# Shaping a minibinder against ribosomal protein bS6

The only tryptophan in this target sits on a strand, at a site where strands and helices bring greasy side chains together with charged ones. The target is the small ribosomal subunit protein bS6 from Alienimonas, possibly one domain of it, and the binder has 64 residues. All structures and outcomes here come from computation, and none from measurement.

Target sequence: MPATAEAPAPGTSEEAHDPAVEGLYEGMFVFDSADYATDGEEYVARVLELIGKAGGSVDADRMWVDGRLAYPIRNKRKGVHHIVLFRMPPKNIKDLDRACRLEDRILRHMVIRPPEEIYHATVDVVNPSDEGDDDVEVPE

Starting binder: GPPTYAEDIKYKKDGDNYTFTYEAYKIEDGDIIYDYEYKVTVNGKDKNLPELLFILKLLLLYPQ

The two are predicted to dock like this:
Amino acid sequence: MPATAEAPAPGTSEEAHDPAVEGLYEGMFVFDSADYATDGEEYVARVLELIGKAGGSVDADRMWVDGRLAYPIRNKRKGVHHIVLFRMPPKNIKDLDRACRLEDRILRHMVIRPPEEIYHATVDVVNPSDEGDDDVEVPE
Amino acid sequence: GPPTYAEDIKYKKDGDNYTFTYEAYKIEDGDIIYDYEYKVTVNGKDKNLPELLFILKLLLLYPQ
Repeated sequence: MPATAEAPAPGTSEEAHDPAVEGLYEGMFVFDSADYATDGEEYVARVLELIGKAGGSVDADRMWVDGRLAYPIRNKRKGVHHIVLFRMPPKNIKDLDRACRLEDRILRHMVIRPPEEIYHATVDVVNPSDEGDDDVEVPE
Repeated sequence: GPPTYAEDIKYKKDGDNYTFTYEAYKIEDGDIIYDYEYKVTVNGKDKNLPELLFILKLLLLYPQ
């Protein structure tokens, strides 16, 4: 009978005192499909504005899926799922969440802090640029 | 209700399957409140990691 289903070590506390600390985040924002068809550019622009107002900066964004929700939710709703890759001080995430909850144009939102390698891989998928860092060579 | 935030996301590949673990949080009254640690296995055949993370977000947002 092990008593050590221990609470994991308290999560690694980021040094909240470092003013330069930014986290890498991925947000998913759901819009009503009919509203998006009419005003999608405005809806996306509002999300990006909310991120900026909360002190974040956007690296990439893209509409990911529009159509039937992949899993049953309370109703057979259709929704546009827009993905945003952004940087933000961790202390500001709660401000973004509040802004999203108050925004009638956003049906649902979800923010995650992805593994750094998945963050960058996602940015590359969203912004498939053929320039960039593919010519990084180690100088001698 | 379901959480709207997650962090400490880790994953491990086993054959075609990926197992993600993460800590889920609710944000209430401006506080980030730990809810639970969760573990989910998804089939990753013919999918890349960004696609799998999208599925993870769907499972978080629309719990079964």

The binder's first strand pairs backbone to backbone with the target's Val111 and Arg113, while its helix lies against Met28, Trp64, Met110 and Ile112. Each mutant is made from, and compared with, the best design so far, called the incumbent. Mutations are always in the binder.

## 1. Position 9

Changing isoleucine 9 to leucine is predicted to impair binding. In its loop, Ile9 touches the target's Ile112 and Pro115, whereas leucine reaches only Pro115. The side chains are equally greasy, so the position of the branch probably matters.

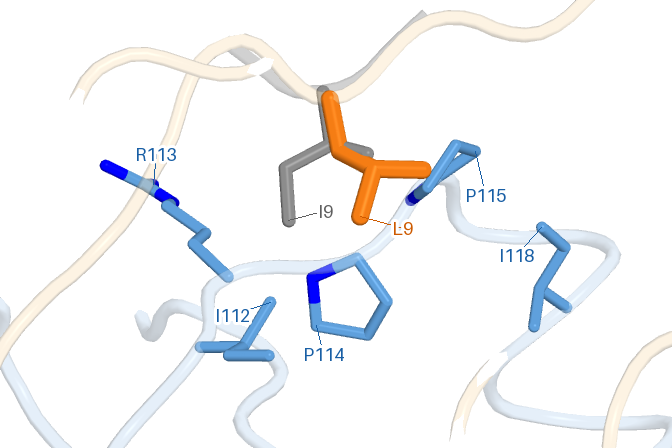
Isoleucine 9 to leucine near target Ile112 and Pro115, with the old side chain gray, the new one orange and target residues blue. Each close-up shows one of several predicted models, with close polar atoms joined by dashes; the text goes by what most predictions agree on, which may be fewer bonds.

## 2. Positions 7 and 60

A mutant combining glutamate 7 to valine with leucine 60 to threonine underperforms badly in silico. In the incumbent, Glu7 on the first strand rests against the target's Arg113, and helical Leu60 against its Met110. The mutant has no reliable placement, and neither mutation can be singled out.

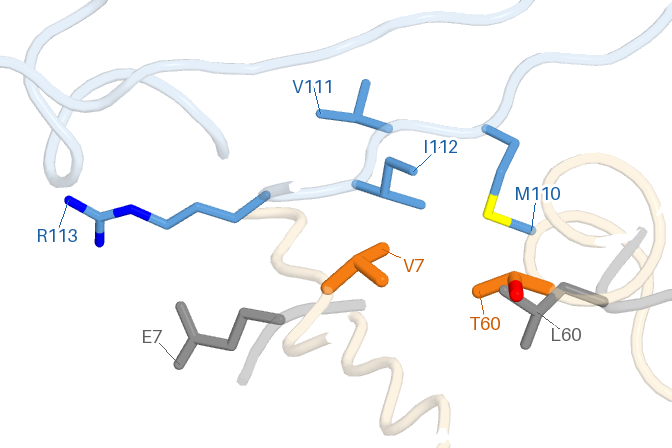
Glutamate 7 to valine and leucine 60 to threonine, overlaid on the earlier pose by target Met110 and Arg113.

## 3. Position 5

With tyrosine 5 to glutamate, the design ranks far worse. The ring lies against the target's Tyr25, Ile93 and Val111; of these, glutamate keeps only Ile93. Despite a new backbone hydrogen bond to Arg113, the binder's Thr4 and Ala6 stop pairing with Val111, suggesting that the ring holds the strand in place.

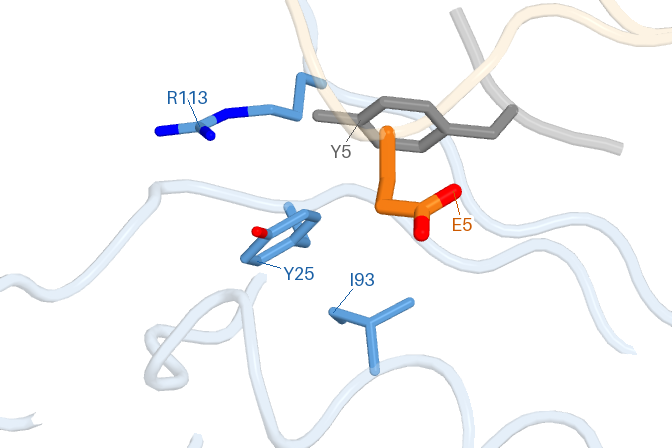
Tyrosine 5 to glutamate near target Tyr25, Ile93 and Arg113, with the old binder overlaid on the new pose.

## 4. Positions 7 and 60

Glutamate 7 to leucine plus leucine 60 to arginine gives what is expected to be a much weaker binder. No trustworthy pose emerges. Removing an acid beside the target's Arg113 could be costly, as could placing a charge against its Met110.

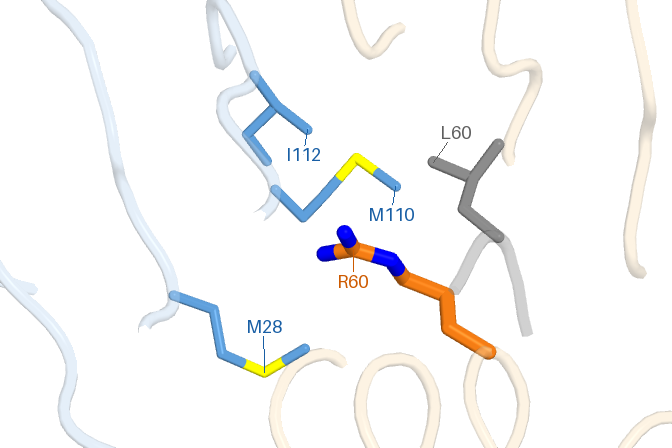
Leucine 60 to arginine, overlaid on the earlier pose near target Met28, Met110 and Ile112.

## 5. Position 7

Mutating glutamate 7 to glycine is expected to reduce affinity. Glycine only grazes the target's Arg113, and the binder's Leu61 loses touch with the target's Met110. Glutamate's length and charge may both suit the arginine, and glycine may also loosen the strand.

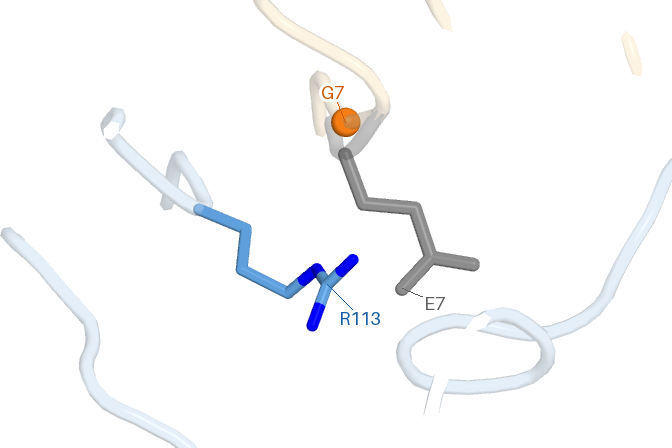
Glutamate 7 to glycine beside target Arg113.

## 6. Positions 4 and 48

Together, threonine 4 to aspartate and asparagine 48 to leucine rank worse. Thr4 hydrogen-bonds to the target's Asp97 and Arg101 and touches His109. Aspartate forms a salt bridge with Arg101 but brings a like charge close to Asp97. In a loop, Leu48 loses the asparagine's faint contact with the target's Val125. Repulsion is a plausible cause, though the mutations are not separated.

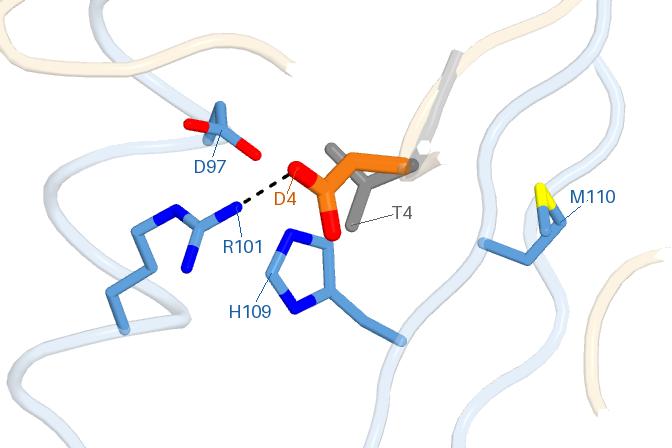
Threonine 4 to aspartate near target Asp97, Arg101 and His109.

## 7. Position 49

The helix mutation leucine 49 to methionine underperforms in silico. Both side chains meet the target's Ile118, although the binder's Tyr11 no longer packs against the target's Glu117. The contacts offer little explanation.

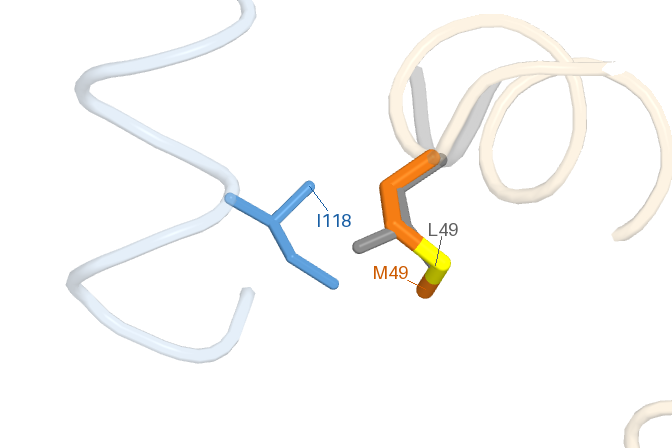
Leucine 49 to methionine beside target Ile118.

## 8. Position 54

Phenylalanine 54 to tyrosine leaves predicted binding about level, and the incumbent stays. Either ring extends from the helix to the target's Met28, Trp64 and Val65. Tyrosine gives up His81 and Ile83, while the binder's Tyr62 gains packing against His81, perhaps in compensation.

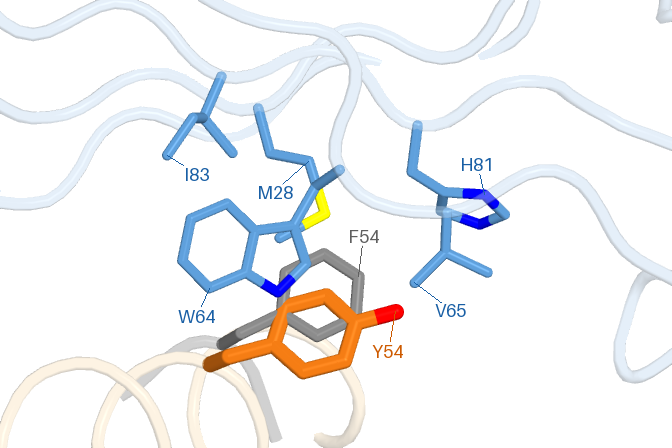
Phenylalanine 54 to tyrosine among target Met28, Trp64, Val65, His81 and Ile83.

## 9. Position 59

Turning leucine 59 to arginine is predicted to impair binding. Neither residue at this helix position makes lasting contact with the target, so the interface does not explain the result.

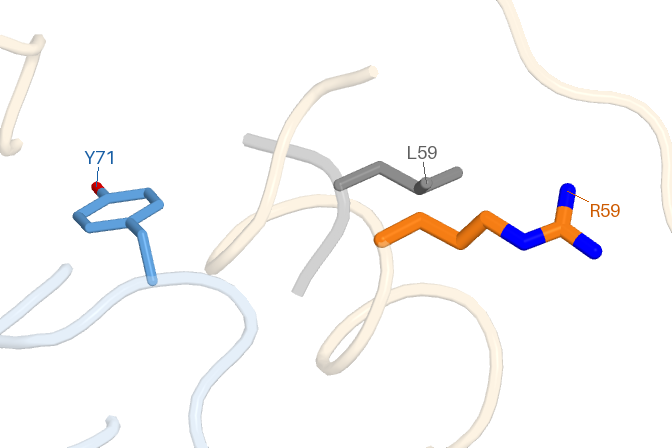
Leucine 59 to arginine, with target Tyr71.

## 10. Position 57

Lysine 57 to glutamine is expected to enhance affinity, and this mutant becomes the incumbent. A salt bridge from the helix to the target's Glu26 gives way to a hydrogen bond, while packing against Met28 and Ile112 persists. Between such greasy neighbours, a neutral amide may cost less to bury than a charge.

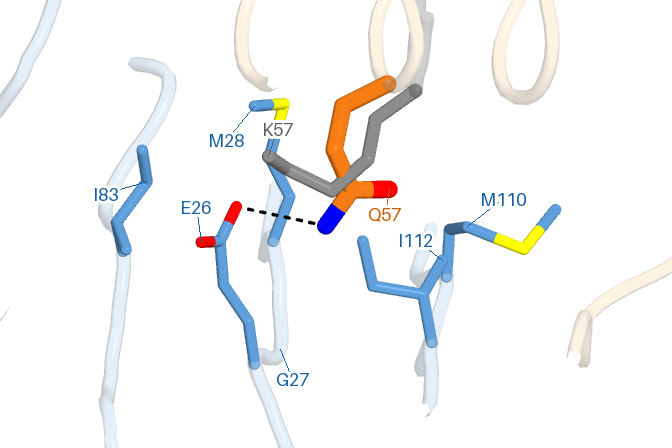
Lysine 57 to glutamine near target Glu26, Met28 and Ile112.

## 11. Position 62

The mutant carrying tyrosine 62 to proline ranks far worse. Near the binder's end, Tyr62 lies along the target's loop at Leu69, Ala70 and Tyr71 and hydrogen-bonds to His81. Proline merely brushes Ala70, the binder shifts, and its Phe54 leaves the target's Met28. The large ring appears to anchor this end.

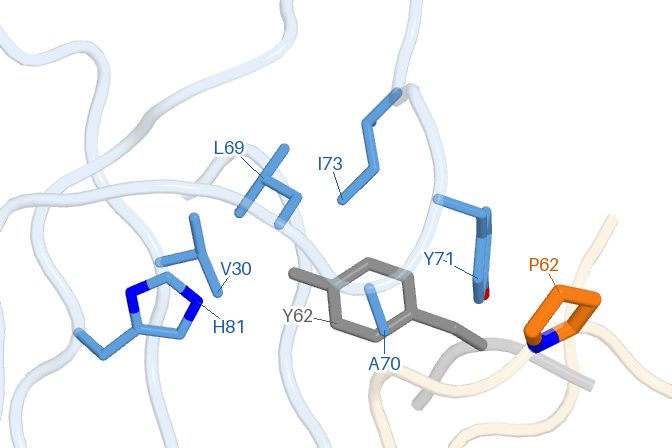
Tyrosine 62 to proline near target Leu69, Ala70, Tyr71 and His81.

## 12. Positions 9 and 50

Pairing isoleucine 9 to asparagine with proline 50 to glutamate is predicted to impair binding severely. The modelled complex is too uncertain to interpret. Both mutations make a nonpolar contact polar, Ile9 having met the target's Ile112 and Pro115, and helical Pro50 its Ala121 and Thr122. Either could be responsible.

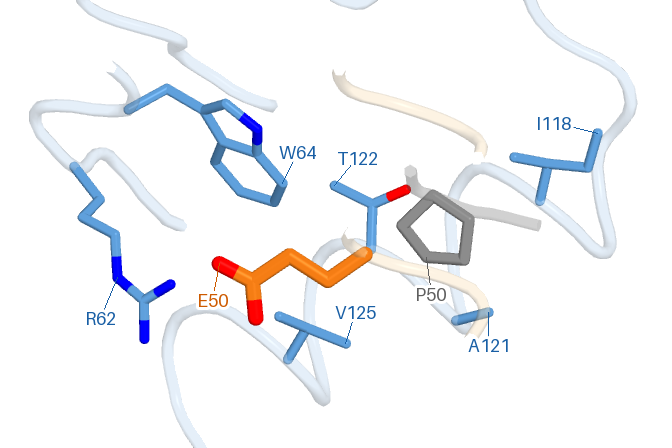
Proline 50 to glutamate, overlaid on the earlier pose near target Ala121 and Thr122.

## 13. Positions 26 and 56

A mutant with lysine 26 to tyrosine and leucine 56 to isoleucine outperforms the incumbent in silico and replaces it. Neither position, one on the third strand and one on the helix, touches the target steadily before or after. The contacts give no reason for the gain, and the credit cannot be divided.

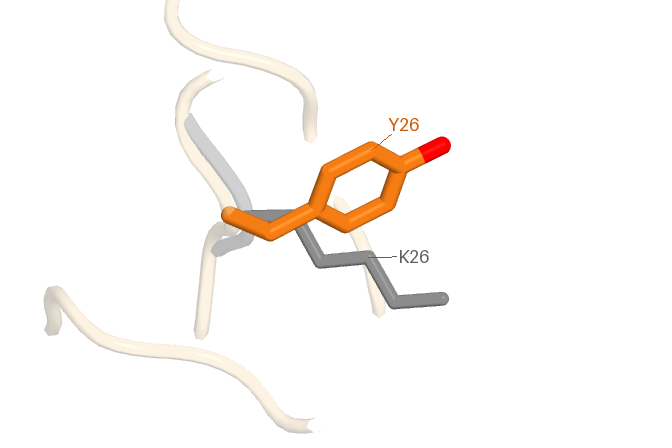
Lysine 26 to tyrosine, with no target residue close enough to draw.

## 14. Position 6

Alanine 6 to glutamate is expected to make a far weaker binder. Ala6 pairs through its backbone with the target's Val111 and Arg113 and tucks against Ile112. The mutant lacks a dependable pose, possibly because a long, charged side chain cannot fit there.

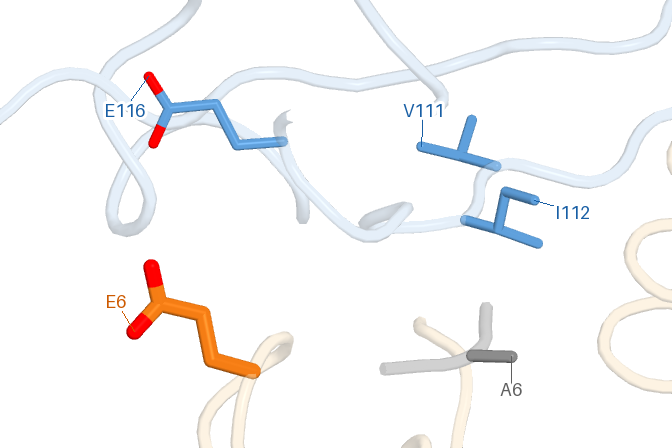
Alanine 6 to glutamate, overlaid on the earlier pose near target Val111 and Ile112.

## 15. Position 9

Changing isoleucine 9 to glutamine is expected to reduce affinity sharply. Glutamine holds neither the target's Ile112 nor its Pro115. The binder's Phe54 also trades the target's Met28 and Val65 for Ile83 and Thr122, and Gln57 loses its bond to Glu26. Taken with the leucine mutant, this suggests that both greasiness and shape count at position 9.

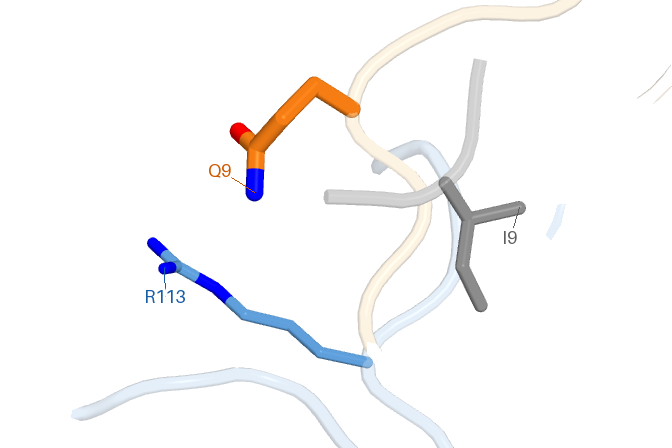
Isoleucine 9 to glutamine near target Arg113, with the old binder overlaid on the new pose.

## 16. Position 27

With isoleucine 27 to threonine, the ranking is essentially unchanged and the incumbent is retained. This third-strand residue exchanges packing against the target's Lys94 and Asp97 for hydrogen bonds to Asp97 and, through the backbone, Arg101. The charged helix surface seems to accept either arrangement.

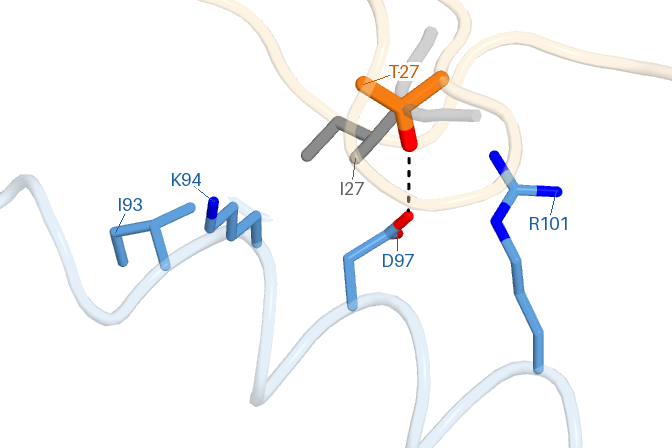
Isoleucine 27 to threonine near target Lys94, Asp97 and Arg101.

## 17. Positions 22 and 57

Combining tyrosine 22 to phenylalanine with glutamine 57 to lysine underperforms in silico. Position 22, on the third strand, has no stable target contact either way. Lys57 restores the salt bridge to the target's Glu26, and the binder's Leu61 loses the target's Val30 and His109. The result agrees with the earlier preference for glutamine, though Phe22 may contribute.

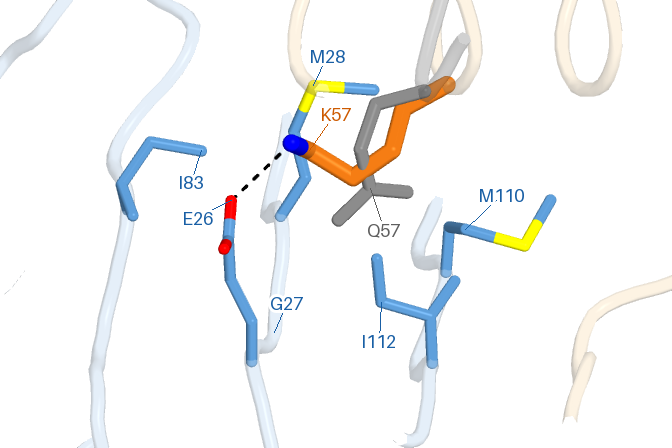
Glutamine 57 to lysine near target Glu26, Met28 and Ile112.

## The resulting design

The best design is mutant 13, which carries lysine 26 to tyrosine, leucine 56 to isoleucine and lysine 57 to glutamine. It ranks far better than the starting binder, and its interface is predicted with confidence.

Final binder: GPPTYAEDIKYKKDGDNYTFTYEAYYIEDGDIIYDYEYKVTVNGKDKNLPELLFIIQLLLLYPQ

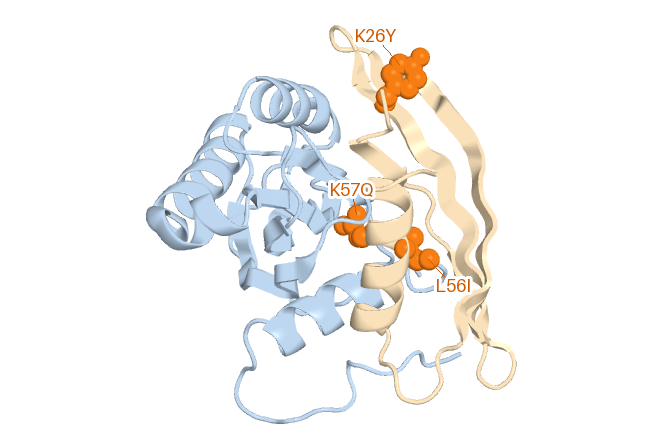
The whole final complex, with the target pale blue, the binder pale orange and side chains that differ from the start as orange spheres.

## What the target wants

The predictions favor a binder strand paired with the target's Val111 and Arg113. Along it they prefer tyrosine at position 5, a small residue at 6 and glutamate at 7, followed by isoleucine at 9 against the target's Ile112 and Pro115. Neutral threonine seems suited to position 4, beside the target's Asp97, while position 27 takes isoleucine or threonine.

On the helix, they favor an aromatic ring at 54 against the target's Met28, Trp64 and Val65, and glutamine over lysine at 57 facing its Glu26. The best design keeps nonpolar contacts through Leu49, Pro50, Leu53, Leu60 and Leu61, with Tyr62 reaching the target's loop and His81.

The predictions argue against glutamate at 5 or 6, a polar residue at 9 and proline at 62. They also caution against trusting a salt bridge over a neutral hydrogen bond, or assuming that a residue without target contacts can be changed freely.